Substitutions in an antibody Fv directed at a bacterial DUF1905 protein

The target, a bacterial DUF1905 domain-containing protein or one domain of it: MRYNLRGKVWIYPGEAAWRFVNVSKQAARDIKENFGDSRRGFGSIPVTVKVGKTIWNTSIFPDSRSGTYLLPLKKEVRVEEGILAGKQLRYALTIRT

The starting Fv: VH: QVQLVQSGAELKKPGSSVKVSCKASGYTPFFQLINWVKQAPGQGLEWIGRIDLGSGTTHYNQDFKDKATLTVDKSTNTAYMELSSLRSEDTAVYYCARQFLRALYDWGQGTLVTVSS VL: DIQMTQSPSTLSASVGDRVTITCKASENIDDDLSWYQQKPGKAPKLLIYGASTLQTGVPSRFSGSGSGTDFTLTISSLQPDDFATYYCGQNYDEPITFGQGTKVEVK

Modelled complex:
């Protein structure tokens, strides 16, 4: 299942300057309903992400505060694609089964 | 920074129970998953389970499902682990640890539970 | 359950030595492996997550490598502060499981 998404990039306080984007509420609801029963370690859901020309594998993590999932943005991808905190990010998310 | 402070050491008789607390301070938006880990004397680490401080949702290692009960008090930001029907093999240091992403980032100081007749 | 096997169980080394500790998973865990350091009477401390990413404040003499089933922790030049027990832990599937530990002690 592939999702074409947008979200504002933000900086997580307190850890190694991690950057995140929240999966939209609508997509998060659909993902939780269809894939949320996985017993993956730490409750994560494995995904493939595409931003611009960069494709990489990572996971999304449930965020009880927002009721959505967090997508971590690793430094290599941020540098390659010019991803900046406070800006909107367009990305494609594909659930890996 | 997040700190986890656990309750003090406990000396218990076989057949009794114990409740260990783990109070989180230095709140962050994503500090919600507390894991519990057992370390018997001279032994390695064994995962007991985790609890989401926000929802109270629990996941248990099957080996501990009938031994440990995890609860939360959201008003005090405190996780609890209760061990029932204590036996000598339950003697260990018990740690709480905050999960962030794919790792246990912050650990409590540990609580020694000694079960002795 | 995913079994994690560390080797060696005990390693005698001197300050300045290059120390290598291995961790093998019974099945593929991608890069979902962490390394922890524990000193006597203290809680474990996260050193490395995602197999190779150093936690903030961890000295650069520590490095991690591997993916799939075979992982390595390396200390390039052992320091007095590095005598401790080291654990690998997988965070791929529940239950979360740890290696048996490797004690690095003074030669």
């Amino acid at each position: 299942m592939r999702y074409n998404l947008r979200g504002k990039v933000w900086i997580y306080p307190g850890e190694a300057a991690w950057r995140f984007v929240n999966v939209s509420k609508q997509a998060a609801r659909d993902i939780k309903e269809n894939f949320g029963d996985s017993r993956r370690g730490f409750g994560s859901i494995p995904v493939t992400v595409k931003v611009g020309k960069t494709i990489w594998n990572t996971s999304i993590f449930p965020d009880s505060r927002s009721g959505t999932y967090l997508l971590p943005l690793k430094k290599e991808v941020r540098v390659e694609e010019g991803i900046l905190a406070g800006k909107q990010l367009r990305y494609a998310l594909t659930i890996r089964t | 920074q997040v700190q986890l402070v656990q309750s003090g050491a406990e000396l218990k008789k076989p057949g009794s129970s114990v409740k260990v607390s783990c109070k989180a301070s230095g709140y962050t938006p994503f500090f919600q998953l507390i894991n519990w880990v057992k370390q018997a004397p001279g032994q390695g680490l064994e995962w007991i389970g985790r609890i989401d401080l926000g929802s109270g949702t629990t996941h248990y290692n099957q080996d501990f499902k009938d031994k440990a009960t995890l609860t939360v008090d959201k008003s005090t930001n405190t996780a609890y682990m209760e061990l029932s029907s204590l036996r000598s093999e339950d003697t260990a240091v018990y740690y709480c640890a905050r999960q962030f992403l794919r790792a246990l980032y912050d650990w409590g100081q540990g609580t020694l539970v000694t079960v002795s007749s | 359950d995913i079994q994690m096997t560390q080797s060696p169980s005990t390693l005698s080394a001197s300050v300045g030595d290059r120390v290598t500790i291995t961790c093998k998973a019974s099945e593929n865990i991608d890069d979902d492996l962490s390394w922890y350091q524990q000193k006597p009477g203290k809680a474990p401390k996260l050193l490395i997550y995602g197999a190779s990413t150093l936690q903030t404040g961890v000295p650069s003499r520590f490095s991690g490598s591997g993916s799939g089933t075979d992982f390595t922790l390396t200390i390039s030049s052992l320091q007095p502060d590095d005598f401790a027990t080291y654990y690998c832990g997988q965070n791929y599937d529940e239950p979360i499981t740890f290696g048996q530990g490797t004690k690095v002690e003074v030669k």

The site combined strand residues, including Trp10, Phe20, Phe61 and Leu70, with loops bearing Tyr12, Glu15, Trp18, Arg40, Phe42 and Arg65. The VH loops covered most of it, while VL reached Trp18 and the loop from Arg40 to Phe42. Here the binder's residues carry VH or VL, numbered sequentially along each chain, and unlabelled residues are the target's. All the structures and outcomes came from computation, and none was checked by experiment.

We begin in CDR-H1, with VH Pro29 to Ser, which left the predicted hold on the target neither tighter nor looser. Serine lay against Arg65 as proline had, suggesting that the ring was dispensable. Elsewhere, VH Arg98 and VH Tyr105 lost contact with Glu15. The starting design remained the incumbent, the best so far.

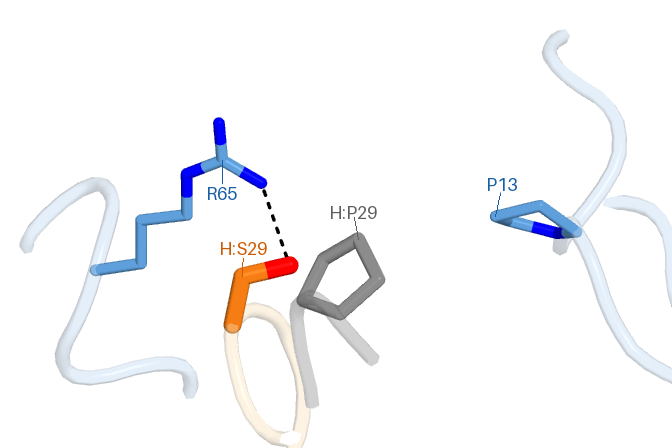
VH Pro29 to Ser near Pro13 and Arg65, with the old side chain gray, the new one orange and the target's residues blue. Here and below, any dashes link polar atoms that lie close in one sampled model; the description keeps to bonds found in a majority of the models.

Introduced together into CDR-H3, VH Arg102 to His and VH Ala103 to Tyr improved the predicted affinity. Histidine kept arginine's contacts with Phe42 and Phe61 but hydrogen-bonded to Ser44 instead of Ser59. Alanine had grazed Phe42, whereas tyrosine brushed Trp18. The pose shifted, bringing VH Leu33 onto Phe42 and VL Asp31 into a salt bridge with Lys74, while hydrogen bonds to Ser64 and the Phe42 backbone disappeared. Rings may suit this aromatic surface, but neither substitution could be credited alone. The pair became the incumbent.

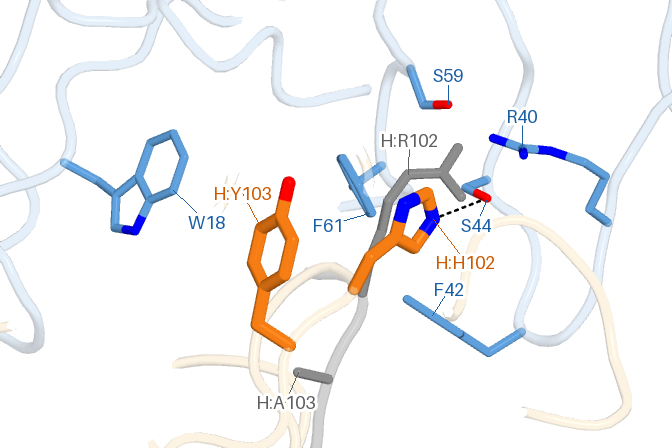
VH Arg102 to His and VH Ala103 to Tyr, with Trp18, Phe42, Ser44, Ser59 and Phe61.

For the VH Leu101 to Ser variant, the modelled interface bound far worse. This CDR-H3 leucine had nestled among Trp18, Phe20 and Phe61, and with serine the Fv could not be placed reliably. A small polar side chain presumably left that hydrophobic patch unfilled. Leucine stayed.

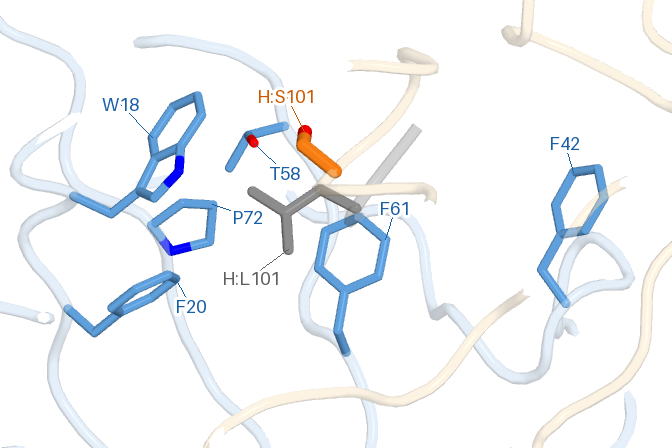
VH Leu101 to Ser, with Trp18, Phe20 and Phe61.

The VH Pro29 to Arg variant showed essentially unchanged predicted binding. Proline now only skimmed Arg65, and arginine put a second positive charge near it. Perhaps the flexible side chains could avoid each other. As with serine, the position seemed tolerant, and proline was retained.

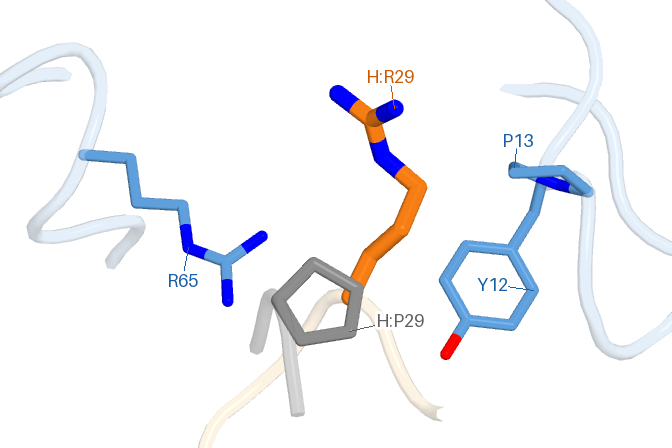
VH Pro29 to Arg, with Tyr12, Pro13 and Arg65.

Also in CDR-H1, VH Leu33 to Tyr made little difference to the computed hold. Tyrosine preserved the contact with Phe42 and added a hydrogen bond to its backbone, and VH His59 also reached Phe42. The new bond may merely have replaced one to water. The incumbent stood.

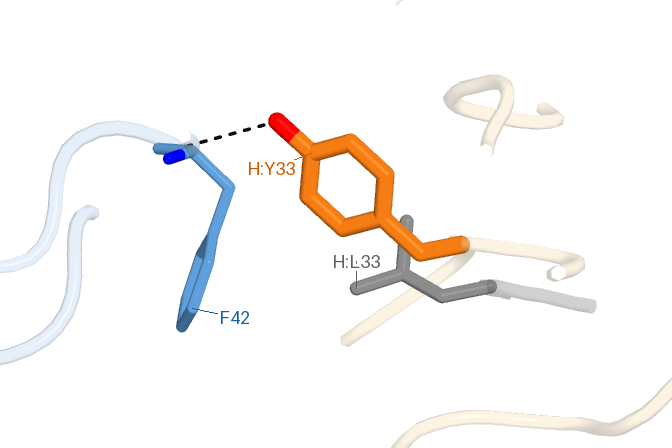
VH Leu33 to Tyr beside Phe42.

With VH His102 to Gln, predicted affinity was conserved. Glutamine still rested on Phe61 but gave up Phe42 and the hydrogen bond to Ser44, so those two contacts appeared expendable in this background. Histidine was kept.

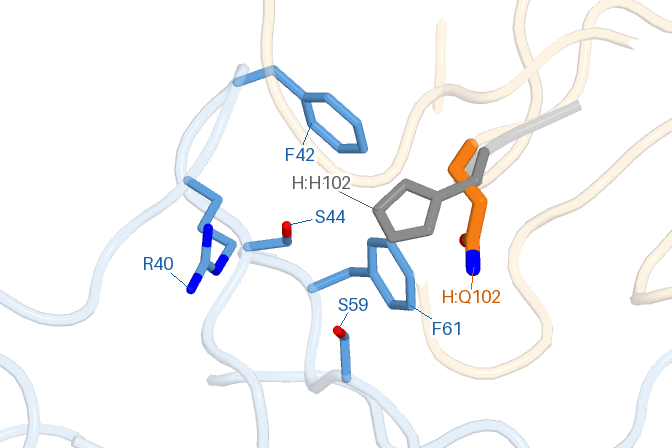
VH His102 to Gln, with Phe42, Ser44 and Phe61.

For VH Phe30 to Leu, in CDR-H1, the interface was predicted to bind better. Both side chains touched Trp10, Tyr12 and Leu70, but leucine exchanged Asp63 for Phe20 and made a backbone hydrogen bond to Tyr12. The smaller, branched group probably settled more comfortably into this hydrophobic patch. This variant became the incumbent.

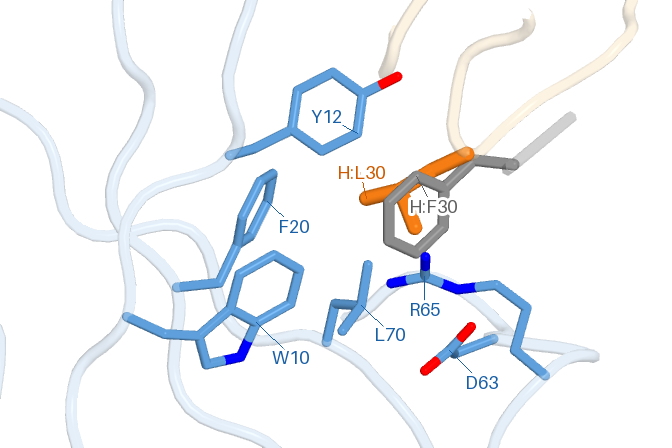
VH Phe30 to Leu, with Trp10, Tyr12, Phe20, Asp63 and Leu70.

The VH Tyr105 to Ser variant, in CDR-H3, showed about the same computed binding. Tyrosine had leaned on Glu15 and hydrogen-bonded to Trp18, while serine hardly reached Glu15. VH Tyr103 picked up a hydrogen bond to Trp18, which may have compensated. The substitution was not adopted.

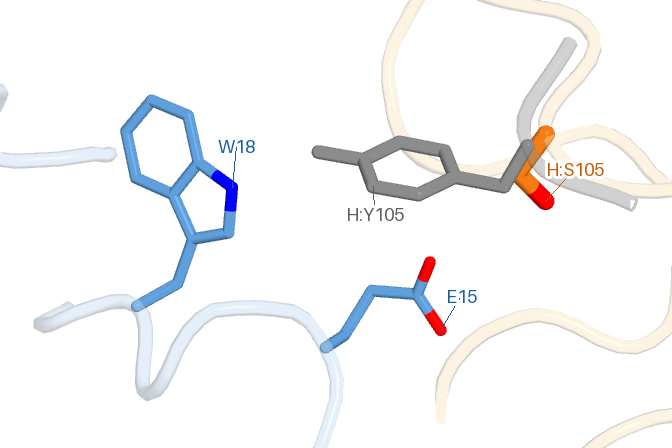
VH Tyr105 to Ser, with Glu15 and Trp18.

In CDR-H2, VH Thr57 to Asp neither tightened nor loosened the predicted hold. Neither residue made lasting contact with the target, although nearby VH His59 lost its contacts with Gly41. The incumbent was unchanged.

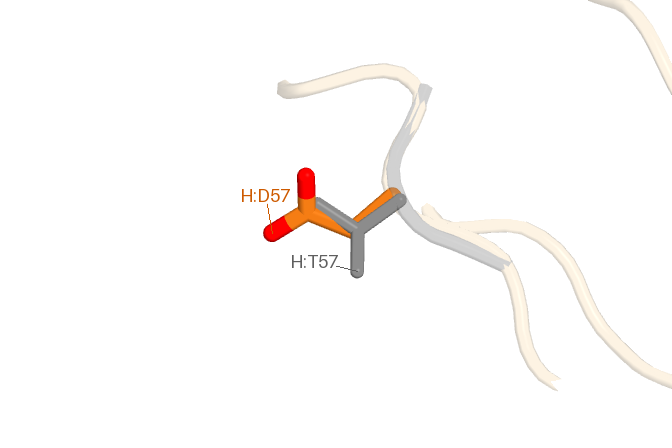
VH Thr57 to Asp, with no target residue close enough to draw.

Introduced into CDR-L2, VL Gln55 to His improved the modelled affinity. Neither side chain engaged the target consistently. The hydrogen bond to Trp18 passed from VH Tyr105 to VH Tyr103, while VH His102 left Phe42 and VH His59 stopped leaning on Gly41. An indirect adjustment of CDR-H3 was possible, but the contacts did not explain the gain. The variant took over as incumbent.

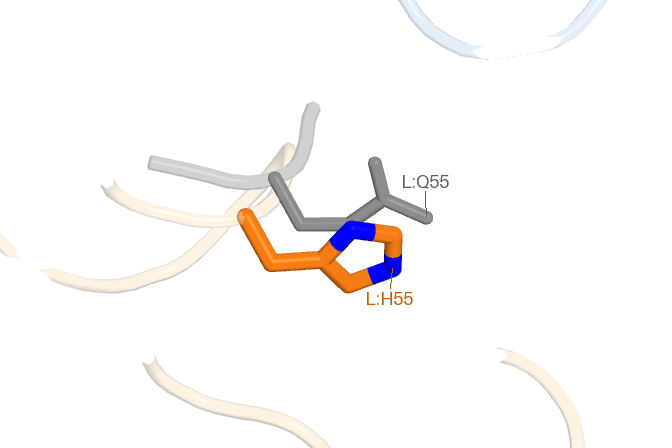
VL Gln55 to His, with no target residue near enough to show.

For the variant combining VH His102 to Gln with VH Tyr103 to Phe, the interface was expected to bind far worse. Glutamine kept Phe61 but lost the hydrogen bond to Ser44. Phenylalanine, lacking the hydroxyl, lost the bond to Trp18 and made no persistent contact. The earlier tolerance of glutamine pointed toward the hydroxyl, but the background had changed, and the two losses might have compounded. Both original residues stayed.

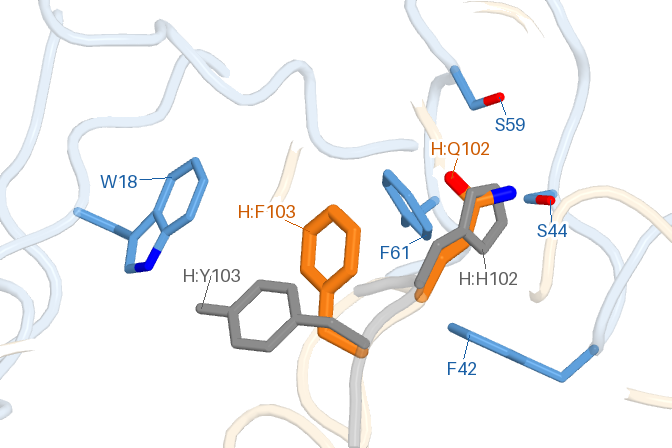
VH His102 to Gln and VH Tyr103 to Phe, with Trp18, Ser44 and Phe61.

The VH Thr57 to Asp variant, now built alongside VL His55, showed better predicted binding. The position still had no stable contact with the target, but VH Arg50 gained a hydrogen bond to the Gly41 backbone. Aspartate may have helped orient that arginine, although its earlier neutrality suggested that any such effect depended on context. This became the incumbent.

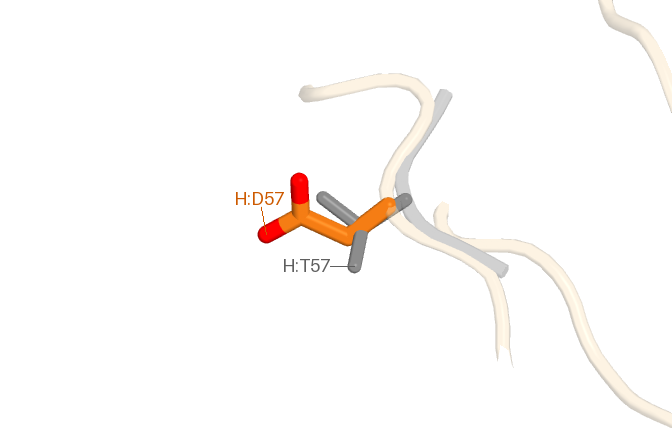
VH Thr57 to Asp, with no target residue within drawing distance.

Next, VH Tyr105 to Asn made the predicted hold far looser. Asparagine replaced the ring's contact with Glu15 by a hydrogen bond, and VH Arg98 formed a salt bridge with the same glutamate. These contacts did not account for the decline, nor could losing the ring simply be blamed, since serine had been tolerated in an earlier background. Tyrosine remained.

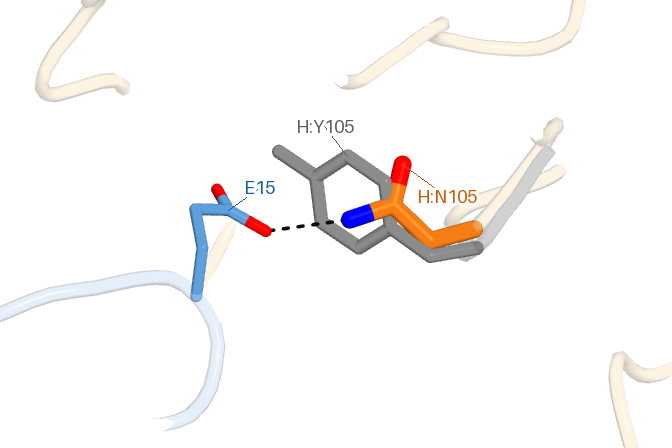
VH Tyr105 to Asn beside Glu15.

Introduced together, VH Leu30 to Thr and VH Phe100 to Leu severely compromised the computed affinity. Threonine gave up leucine's contacts with Tyr12, Phe20 and Leu70, touching Trp10 and making a backbone hydrogen bond to Arg65 instead. In CDR-H3, phenylalanine had spanned Tyr12, Glu15, Trp18 and Phe20, but leucine reached only Tyr12. Other contacts rearranged, and the salt bridge to Lys74 broke. Reduced hydrophobic coverage was a likely cause, though the two effects could not be separated. The incumbent held.

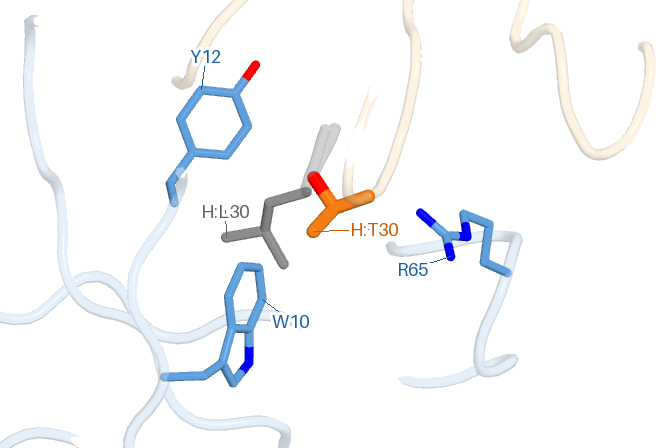
VH Leu30 to Thr near Trp10, Tyr12 and Arg65, with the old binder laid onto the new pose.

For VH Leu101 to Asn, the modelled interface bound far worse. Leucine's contacts with Trp18, Phe20 and Phe61 gave way to an uncertain binding position. Asparagine is close to leucine in size, so the likely problem was a polar amide among aromatic rings. It was discarded.

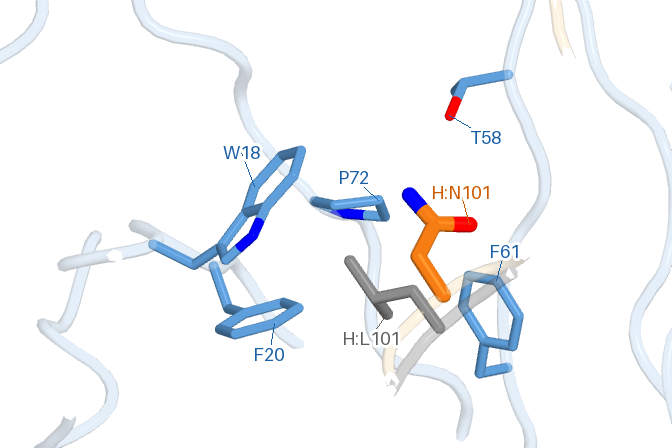
VH Leu101 to Asn, with Trp18, Phe20 and Phe61.

The VH Leu101 to Ala variant showed much poorer predicted binding. Again no dependable complex emerged. Alanine is nonpolar, but its methyl group was presumably too short to reach the same aromatic rings. Taken with serine and asparagine, this implied a need for both bulk and hydrophobicity, and leucine was retained.

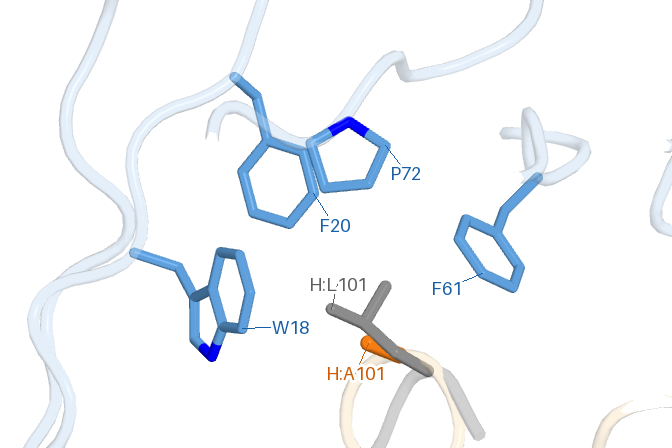
VH Leu101 to Ala, with Trp18, Phe20 and Phe61.

The best design overall therefore carried VH Leu30, VH Asp57, VH His102, VH Tyr103 and VL His55. It was predicted to bind far better than the start, through a confidently modelled interface.

Its sequence: VH: QVQLVQSGAELKKPGSSVKVSCKASGYTPLFQLINWVKQAPGQGLEWIGRIDLGSGDTHYNQDFKDKATLTVDKSTNTAYMELSSLRSEDTAVYYCARQFLHYLYDWGQGTLVTVSS VL: DIQMTQSPSTLSASVGDRVTITCKASENIDDDLSWYQQKPGKAPKLLIYGASTLHTGVPSRFSGSGSGTDFTLTISSLQPDDFATYYCGQNYDEPITFGQGTKVEVK

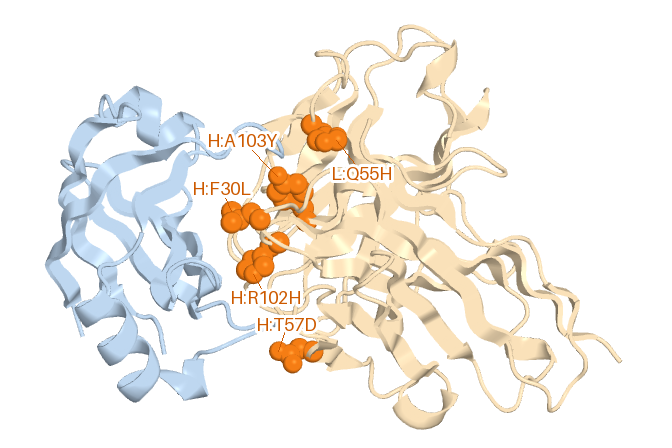
The whole final complex, with the target pale blue, the binder pale orange and the side chains that differ from the start as orange spheres.

So what did this target want? Above all, the predictions favored hydrophobic cover for its aromatic surface: VH Leu101 against Trp18, Phe20 and Phe61, leucine over phenylalanine at VH position 30, and probably the ring of VH Phe100 between Tyr12 and Trp18. They favored VH His102 and VH Tyr103 as a pair, hydrogen-bonding to Ser44, Trp18 and Glu15. Around that core, VH Phe31, VH Leu33 and VH Arg50 enclosed Phe42, while VL Asp30 and VL Asp31 met Arg96 and Lys74, though the value of these contacts was not isolated. VL His55 and, in its presence, VH Asp57 seemed to help indirectly, and VH position 29 was permissive.

The predictions argued against small or polar residues at VH position 101, shrinking VH positions 30 and 100 together, replacing VH His102 and VH Tyr103 with glutamine and phenylalanine, and asparagine at VH position 105. An extra hydrogen bond was no guarantee of tighter predicted binding.